# An antibody Fv against a predicted Eggerthellaceae transcriptional regulator

The starting design is an Fv set against a predicted transcriptional regulator from Eggerthellaceae, possibly a single domain of it.

Target: MTEKFVEHIESKRKLGVRIAKLREEKGMSQRRLALVLELDRVTLNRIESGTANPTISTLMRIADGLDVAFEELFHY

Starting design: VH: QVQLQESGPGLVKPSETLSVTCTVSGGSISFSGYSWGWIRQPPGKGLEWIGSIYGGRSTNYNPSLKSRVTISVDTSKNQFSLKLSSVTAADTAVYYCARGPYAKSLFPYFNGRGAFDHWGQGTLVTVSS VL: DIQMTQSPSTLSASVGDSVTITCRASQSVFIYLAWYQQKPGKAPKLLIYKIIFLNSGVPSRFSGSGSGTEFTLTISSLQPDDFATYYCQQGESYPPTFGQGTKLEIK

The two are predicted to dock like this:
């Protein structure tokens, strides 16, 4: 892997952990959040595990469904 | 805490213009994080959104009423007002002003299309000759 | 316009019961679904926004669920104060629209 590719993997992992933390603080399971967002649960799990490449629009939907400001997703 | 209070004449003659003013306290209507709306309820009936104003200037009106509605702002008095022209008996209703919540974000596109979290007490306006 | 249809129109229940009110949208409203309580002569009071979030000061016996086009408000362990009319409202697209209301009456 190149250094850039490794950094993207690390960044996606940190983002996923942050999303999971915010979701858990709101008392929501992956199933419940995915259902509310009409998002595939497997896709949400891959985002939280750092194995997906979500779009900005998907991240904005996640922040909205968690009732947090979009920038809160990046406080890791 | 934000509070809203409606004021205006309770009786309006048919074909005239209905006018109601909302006075806001505990917060500024020029703050860009909220919308300010008018909702009406005919006696014994459901709720109908009339229109809202955002950013002190941008208006959005219910298409069913758009030709007859004007919402305006007086920032110096922290007030916003509804005018509904050419009224009939069908416009008899309790008129509420309300604040629409707006999610805080770095992206101004992030919508204010949510719920109305603060309401005035309402004022009944009767259209009668 | 997105039509919001509530069921039932009237619901009778006793103190201590649990009740569920349903709201259906004519098309997806994503997460922008709210519930209001209204007592006679009073303004509507926001209970729940974004399907599941309780507004400040709302008791935890109120809960919301659903997604897309089908939503429910559940009131567990009914109290005398809960006998009122309930409205759902979508905020996804203009104009925001309300359900026709569900009147919850004491049995």
């Amino acid at each position: 892997m190149t250094e850039k590719f490794v950094e993207h993997i690390e960044s996606k992992r940190k983002l996923g952990v942050r999303i999971a933390k915010l979701r858990e603080e709101k008392g929501m399971s992956q199933r419940r959040l995915a259902l509310v967002l009409e998002l595939d649960r497997v896709t949400l799990n891959r985002i939280e595990s750092g194995t997906a490449n979500p779009t900005i629009s998907t991240l904005m939907r996640i922040a909205d469904g968690l009732d947090v400001a979009f920038e809160e997703l990046f406080h890791y | 805490q934000v509070q809203l209070q409606e004021s205006g004449p309770g009786l309006v003659k048919p074909s005239e213009t209905l006018s109601v003013t909302c006075t806001v306290s505990g917060g500024s209507i020029s703050f860009s994080g909220y919308s300010w709306g008018w909702i009406r309820q005919p006696p014994g009936k459901g709720l109908e959104w009339i229109g809202s104003i955002y950013g002190g200037r941008s208006t959005n009106y219910n298409p069913s009423l758009k030709s007859r509605v004007t919402i305006s702002v007086d920032t110096s008095k922290n007030q916003f007002s509804l005018k509904l022209s050419s009224v009939t008996a069908a416009d008899t209703a309790v008129y509420y002003c309300a604040r629409g919540p707006y999610a805080k974000s770095l992206f101004p596109y992030f919508n204010g299309r949510g719920a109305f979290d603060h309401w005035g007490q309402g004022t009944l306006v009767t259209v009668s000759s | 316009d997105i039509q919001m249809t509530q069921s039932p129109s009237t619901l009778s229940a006793s103190v201590g019961d649990s009740v569920t009110i349903t709201c259906r949208a004519s098309q997806s409203v994503f997460i922008y679904l709210a519930w209001y309580q209204q007592k006679p002569g009073k303004a509507p009071k926001l209970l729940i926004y974004k399907i599941i979030f309780l507004n400040s000061g709302v008791p935890s016996r109120f809960s919301g669920s659903g997604s897309g086009t089908e939503f429910t408000l559940t009131i567990s362990s009914l109290q005398p104060d809960d006998f009122a009319t309930y409205y759902c409202q979508q905020g996804e697209s203009y104009p925001p629209t309300f359900g026709q209301g569900t009147k919850l009456e004491i049995k």

Binder residues carry HC (heavy chain) or LC (light chain), and unprefixed residues are the target's. Numbering runs sequentially along each chain, not by an antibody scheme. Every structure, gain, loss and unchanged result here is a computational estimate, not a measurement.

The LC supplies most of the initial interface. Its CDR-L1 lies across Val36 to Glu38, Arg61 and Asp64. CDR-L2 reaches Met28, Arg32, Val36 and Asp64 to Asp67, with LC Lys50 forming salt bridges to both aspartates. In CDR-H3, HC Phe107 rests on Phe70, and HC Phe110 on Met60 and Asp64.

## CDR-L2 and its neighbours

The first variant combines HC S105Y with LC Y49D, I51V and F53L. LC Tyr49, a framework residue, hydrogen-bonds to Asp67, and LC Phe53 covers Gly65 to Asp67. HC Ser105 grazes Phe70 and Glu71, and LC Ile51 grazes Val36. Predicted affinity decreases sharply, and no reliable pose emerges. Placing a carboxylate beside Asp67 is one plausible cause.

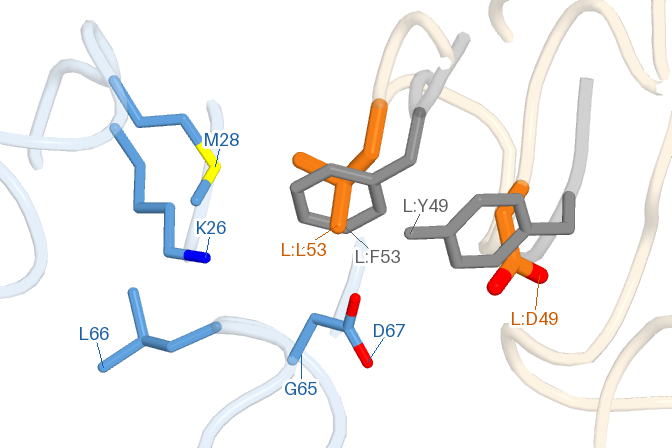
LC F53L and Y49D near Gly65, Leu66 and Asp67, with old side chains gray, new ones orange and target residues blue. In every panel, a dashed line is a polar contact in that particular model; the discussion ignores those that don't recur across predictions.

LC F53W alone enlarges the ring over Gly65, Leu66 and Asp67. The variant is predicted to bind more tightly and becomes the parent sequence. LC Trp53 keeps Leu66 and Asp67, reaches Lys26 and Met28, and hydrogen-bonds to the Gly65 backbone. The indole probably helps by offering both a broader face and an NH donor.

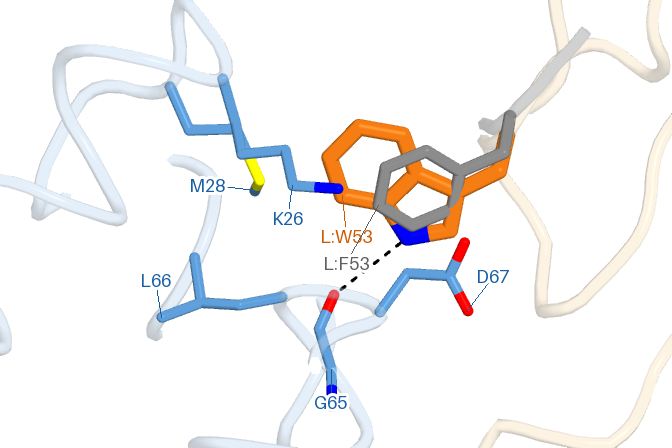
LC F53W with Lys26, Met28 and Gly65 to Asp67.

HC L106E comes with LC F30Y, Y49I and W53H. Besides the tyrosine on Asp67 and the new tryptophan, this replaces HC Leu106, whose backbone bonds to Glu71, and LC Phe30, which lies on Leu37 and Arg61. The result is a predicted loss. LC His53 keeps the Gly65 bond but misses Lys26, LC Ile49 only brushes Asp67, LC Tyr30 loses Arg61, and HC Glu106 has no lasting contact. Any of these could contribute.

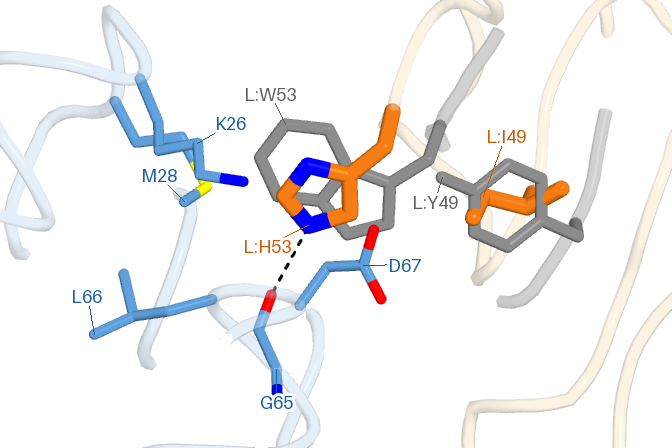
LC W53H and Y49I with Lys26, Met28 and Gly65 to Asp67.

HC Y102R and LC I31T, W53F and N55Q alter two residues without steady contacts, along with LC Ile31, on Val36 and Asp64, and LC Trp53, spanning Lys26 to Asp67. By the model, this variant is less likely to bind. LC Phe53 holds only Leu66 and Asp67, and LC Thr31 touches the target lightly, so reduced nonpolar packing is a reasonable explanation.

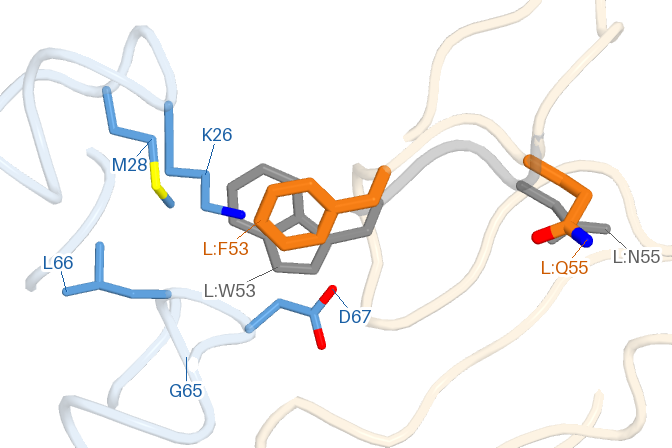
LC W53F and N55Q near Lys26, Met28 and Gly65 to Asp67.

LC F30R, Y49F and K50V replace the ring on Leu37 and Arg61, the hydroxyl bonded to Asp67, and the lysine bridging Asp64 and Asp67. Predicted affinity decreases, and the Fv docks differently. LC Arg30 pairs with Glu71, LC Phe49 meets Ile56, and LC Val50 meets Phe70 and Phe74. The polar groups facing the aspartates may be what fixes the original orientation.

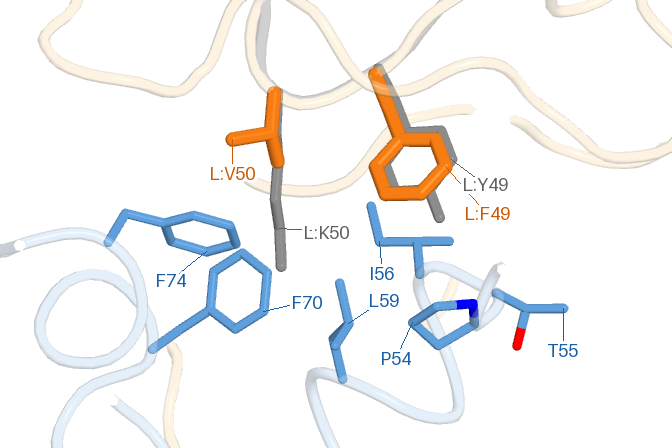
LC K50V and Y49F near Ile56, Phe70 and Phe74, with the old binder laid onto the new pose.

## CDR-L1 along Val36 to Glu38

LC S28I changes a serine that only skims Glu38 in the parent sequence. This single substitution is predicted to be strongly deleterious, leaving no dependable pose. So light a contact hardly explains it, though a branched hydrocarbon may suit the carboxylate or the loop's shape poorly.

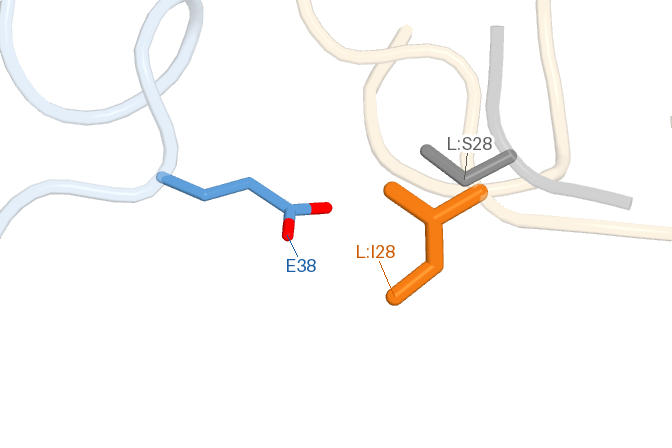
LC S28I beside Glu38.

LC I31V, Y32W and I52L act together. LC Ile31 sits on Val36 and Asp64, LC Tyr32 hydrogen-bonds to Asp64, and LC Ile52 lies against Met28, Arg32 and Val36. Predicted affinity increases, and all three are carried forward. LC Trp32 packs against Asp64 without the hydrogen bond, both aliphatic residues touch more lightly, and LC Lys50 loses its Asp64 salt bridge. LC Ser28 gains a bond to Glu38, but the contacts do not clearly account for the improvement.

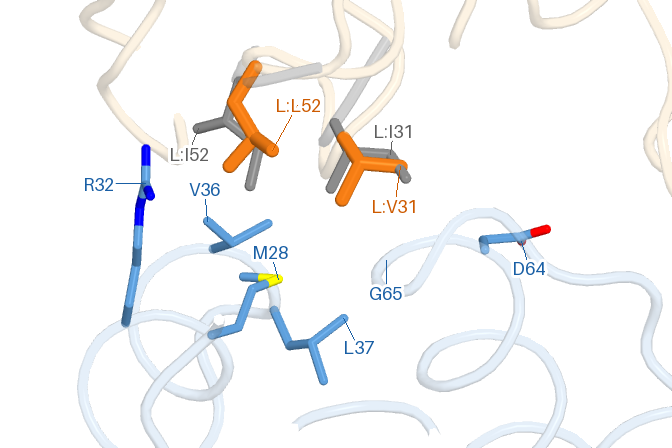
LC I31V and I52L with Met28, Arg32, Val36 and Asp64.

LC F30W, V31I, W32Y and W53L follow. The old residues cover Leu37 and Arg61, brush Val36, rest on Asp64, and span Lys26 to Asp67, respectively. The variant is predicted to bind more weakly. Earlier Asp64 interactions return and LC Trp30 keeps both partners, but the LC Ser28 bond disappears. LC Leu53 retains only Met28 and Asp67, which again suggests that the indole matters.

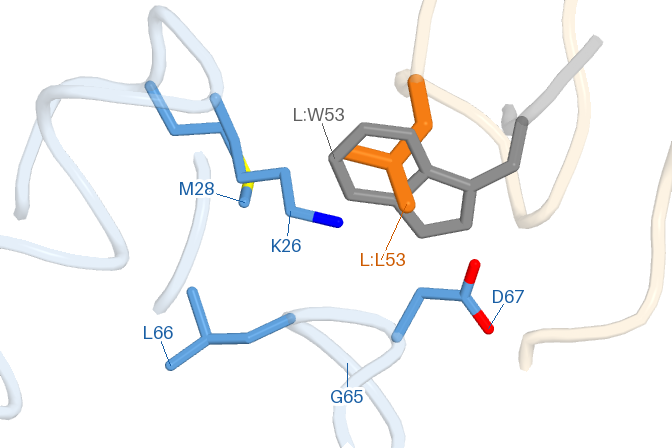
LC W53L with Lys26, Met28 and Gly65 to Asp67.

## CDR-H3 and the light-chain contacts beside it

HC Y102K, P108Q and N111D, with LC N55Q, change four residues that have no steady hold on the target. The model rates this variant more likely to bind, and it becomes the parent sequence. Of the four, only HC Gln108 reaches the target, grazing Met60 and Phe70. HC Ser105 gains a hydrogen bond to Glu71 and LC Leu52 settles on Arg32, while HC Phe110 leaves Met60. Removing the proline may let the loop adjust, though no substitution is isolated.

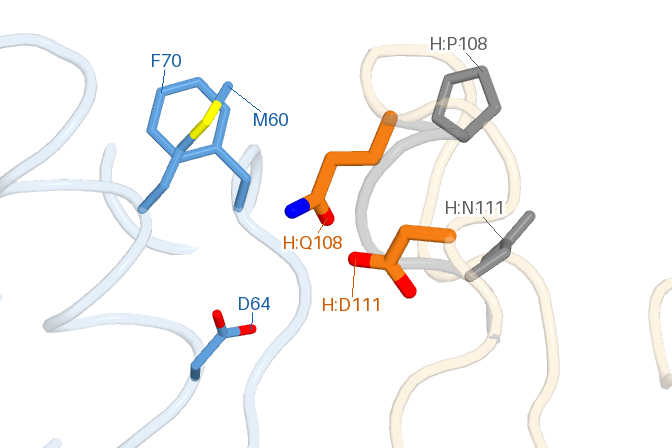
HC P108Q and N111D near Met60, Asp64 and Phe70.

HC K104L, S105H and F107L replace a lysine skimming Asp64 and Ala69, the serine bonded to Glu71, and a phenylalanine currently without steady contact. Together they are predicted to be deleterious. HC Leu104 and His105 make no lasting contact, and HC Leu107 merely brushes Phe70. Losing a positive charge and a hydrogen bond at this acidic surface is the likely cost.

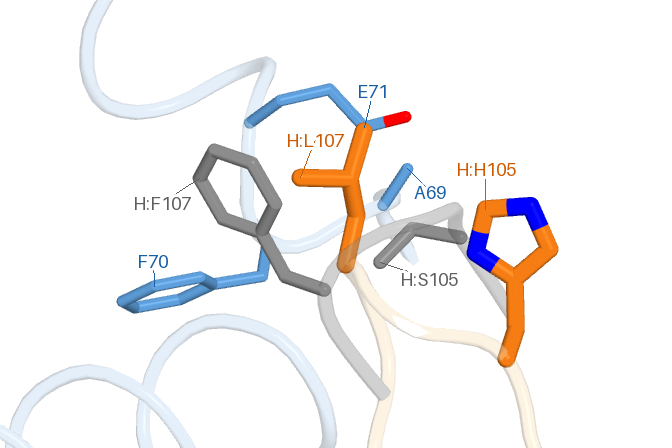
HC F107L and S105H near Ala69, Phe70 and Glu71.

HC K104R joins LC Y49F, I51L and L52E. The lysine lightly touches Asp64 and Ala69, LC Tyr49 bonds to Asp67, LC Ile51 grazes Val36, and LC Leu52 rests on Arg32. A large predicted loss follows, with no trustworthy pose. The missing tyrosine hydroxyl is one suspect, and a glutamate near Arg32 apparently does not compensate.

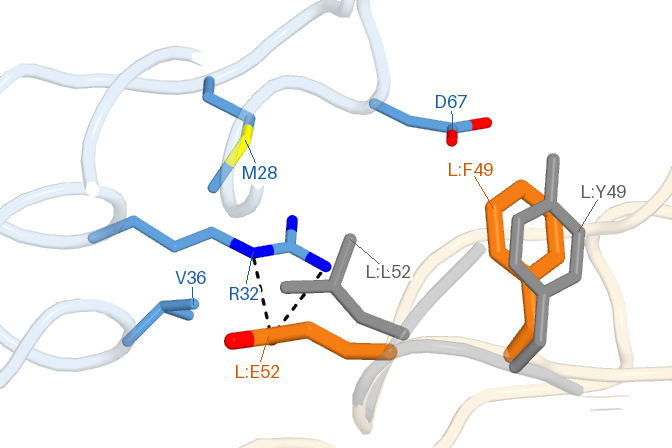
LC L52E and Y49F with Met28, Arg32, Val36 and Asp67.

HC P101L alters a proline with no steady target contact. It is predicted to be neutral, and the parent sequence stays. HC Leu101 also stays clear of the target, although HC Lys104 now packs against Asp67 and Val68 and forms a salt bridge with Asp67. Those added contacts bring no evident benefit here.

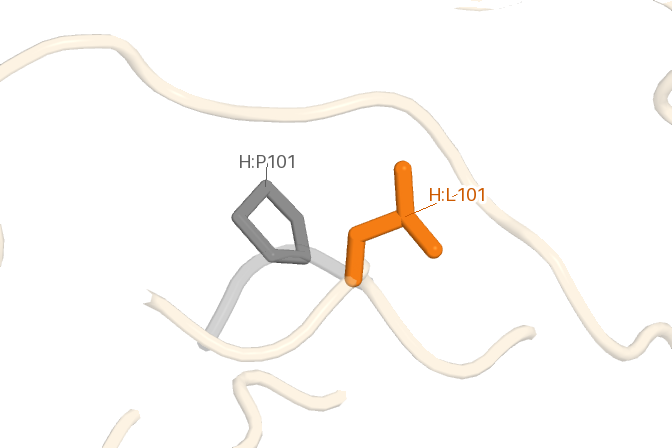
HC P101L, with no target residue close enough to draw.

## The light-chain face from Val36 to Asp67

LC F30W, V31F, Y49V and I51E replace the ring on Leu37 and Arg61, the tyrosine on Asp67, and two aliphatic residues grazing Val36. The variant is predicted to bind far more weakly and finds no convincing pose. Crowding in CDR-L1, a charge beside Val36 and the lost Asp67 bond are all possible causes.

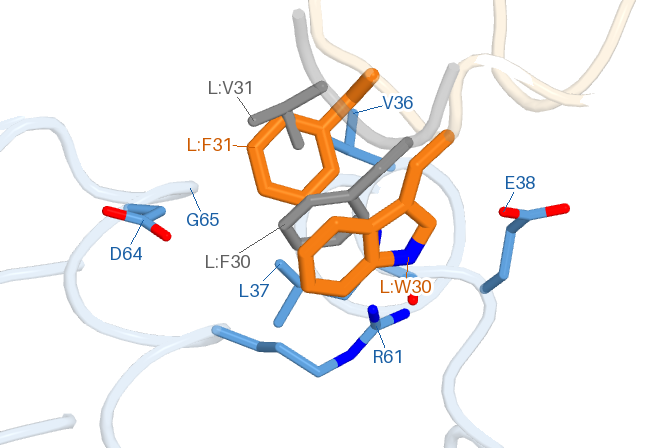
LC F30W and V31F near Val36, Leu37 and Arg61, with the variant laid onto the earlier design's pose.

LC Y49W changes only the tyrosine that packs against and hydrogen-bonds to Asp67. Predicted affinity decreases steeply. LC Trp49 still touches Asp67 but makes no hydrogen bond. LC Trp53 also loses its Gly65 bond, and LC Leu52 leaves Arg32. Tyrosine's hydroxyl and size both seem to matter, consistent with the predicted loss in every variant that replaces it.

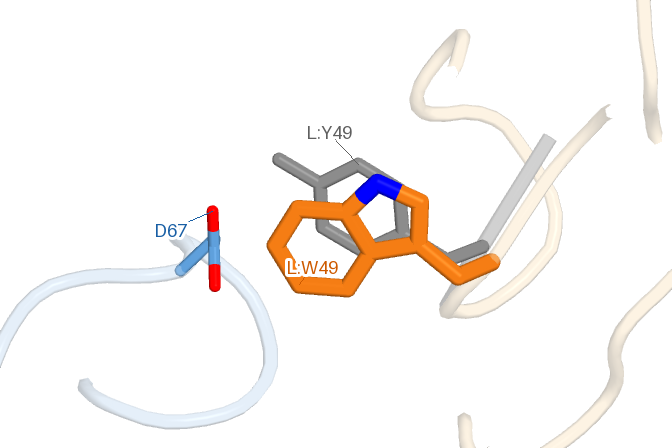
LC Y49W beside Asp67.

LC F30M, V31I, W32F and L52V alter the residues on Leu37 and Arg61, near Val36, on Asp64, and on Arg32, respectively. This combination is less likely to bind, by the model. LC Ile31 packs more closely and LC Val52 keeps Arg32, but LC Met30 loses steady contact, LC Phe32 only skims Asp64, and the LC Ser28 bond goes. Reduced aromatic coverage may be responsible.

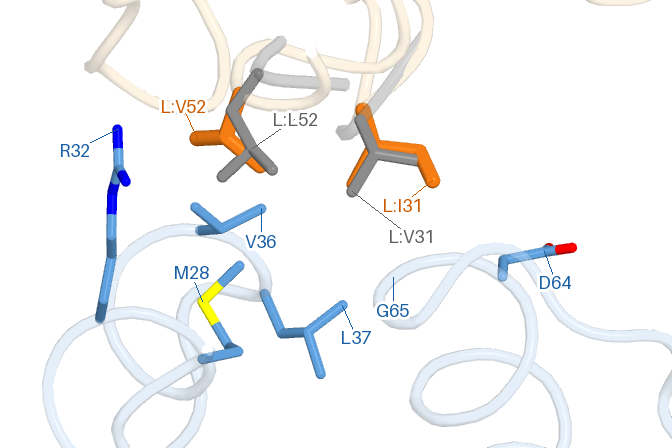
LC V31I and L52V with Arg32, Val36 and Asp64.

HC Q108E accompanies LC Y49A, I51F and L52V. The glutamine grazes Met60 and Phe70, while the LC residues meet Asp67, Val36 and Arg32, respectively. The set is predicted to be highly deleterious, and no pose is reliable. Removing LC Tyr49 could suffice, and an added carboxylate near the acidic surface may compound it.

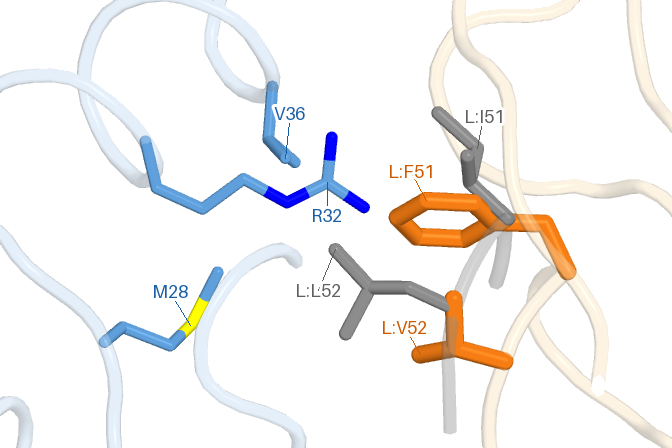
LC L52V and I51F with Met28, Arg32 and Val36.

## The heavy-chain loops

HC F31S, P101L and F110R, with LC E92Q, change residues that all lack steady target contacts in the parent sequence. The outcome is a predicted gain, and all four are kept. None of the new residues holds the target either. HC Lys104 gains the Asp67 salt bridge and packing on Asp67 and Val68, while LC Leu52 leaves Arg32. Since P101L alone gives HC Lys104 those contacts without a gain, they cannot be the whole explanation. A more positive binder may suit this acidic site.

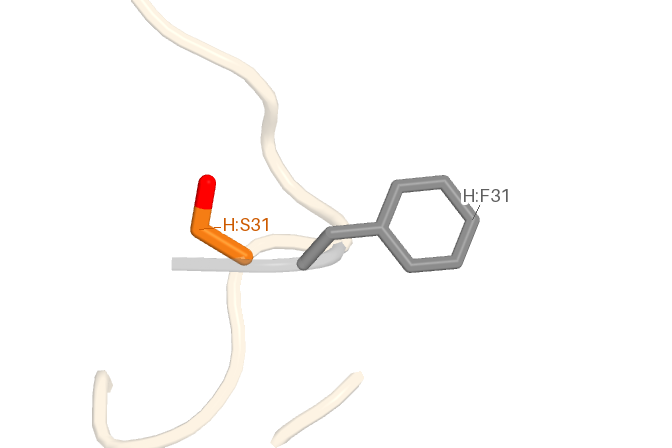
HC F31S, with no target residue near enough to draw.

HC K104E reverses the charge of the lysine that lies along Asp67, Val68 and Ala69 and pairs with Asp67. The variant is predicted to bind much more weakly. HC Glu104 puts a like charge near Asp67, and HC Phe107 loses its packing on Glu71. Trading attraction for repulsion is the likely reason.

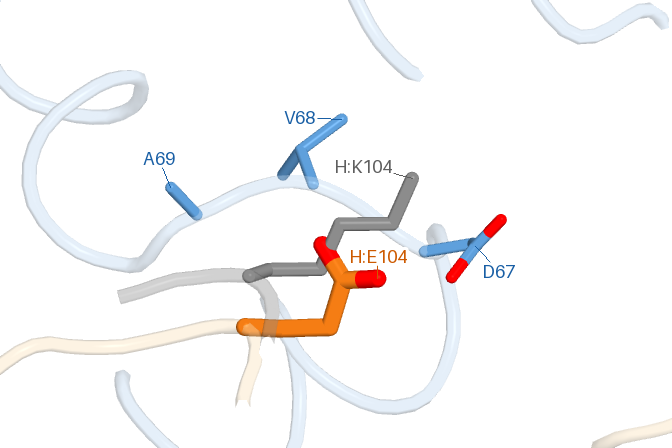
HC K104E with Asp67, Val68 and Ala69.

## What this target wants from a binder

The best design carries HC F31S, P101L, Y102K, P108Q, F110R and N111D, and LC I31V, Y32W, I52L, F53W, N55Q and E92Q. It is predicted to bind far more tightly than the starting design, with a confidently modelled interface.

Final design: VH: QVQLQESGPGLVKPSETLSVTCTVSGGSISSSGYSWGWIRQPPGKGLEWIGSIYGGRSTNYNPSLKSRVTISVDTSKNQFSLKLSSVTAADTAVYYCARGLKAKSLFQYRDGRGAFDHWGQGTLVTVSS VL: DIQMTQSPSTLSASVGDSVTITCRASQSVFVWLAWYQQKPGKAPKLLIYKILWLQSGVPSRFSGSGSGTEFTLTISSLQPDDFATYYCQQGQSYPPTFGQGTKLEIK

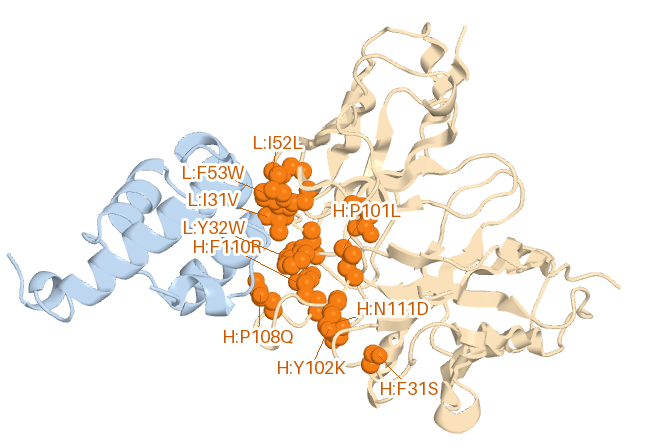
The final complex, with the target pale blue, the binder pale orange and side chains that differ from the start as orange spheres.

The predictions favor hydrogen-bond donors and positive charge around Asp67, supplied by LC Tyr49, LC Lys50 and HC Lys104. Beside them, they favor a tryptophan at LC 53, covering Lys26, Met28 and Leu66 while bonding to the Gly65 backbone. They also favor a small polar residue, LC Ser28, at Glu38.

Support for the other positions comes from combined substitutions and the final model. Aromatic rings suit LC 30 on Leu37 and Arg61, LC 32 on Asp64, and HC 107 on Phe70 and Glu71. Compact LC Val31 fits Val36, and LC Ser67 bonds to the Leu35 backbone. HC Ser105 bonds to Glu71, and HC Gln108 to Asp64 and the backbones of Val68 and Phe70.

The predictions disfavor acidic side chains facing Asp67, replacing LC Tyr49 even with another aromatic, shrinking LC Trp53, and a branched hydrophobe at LC 28.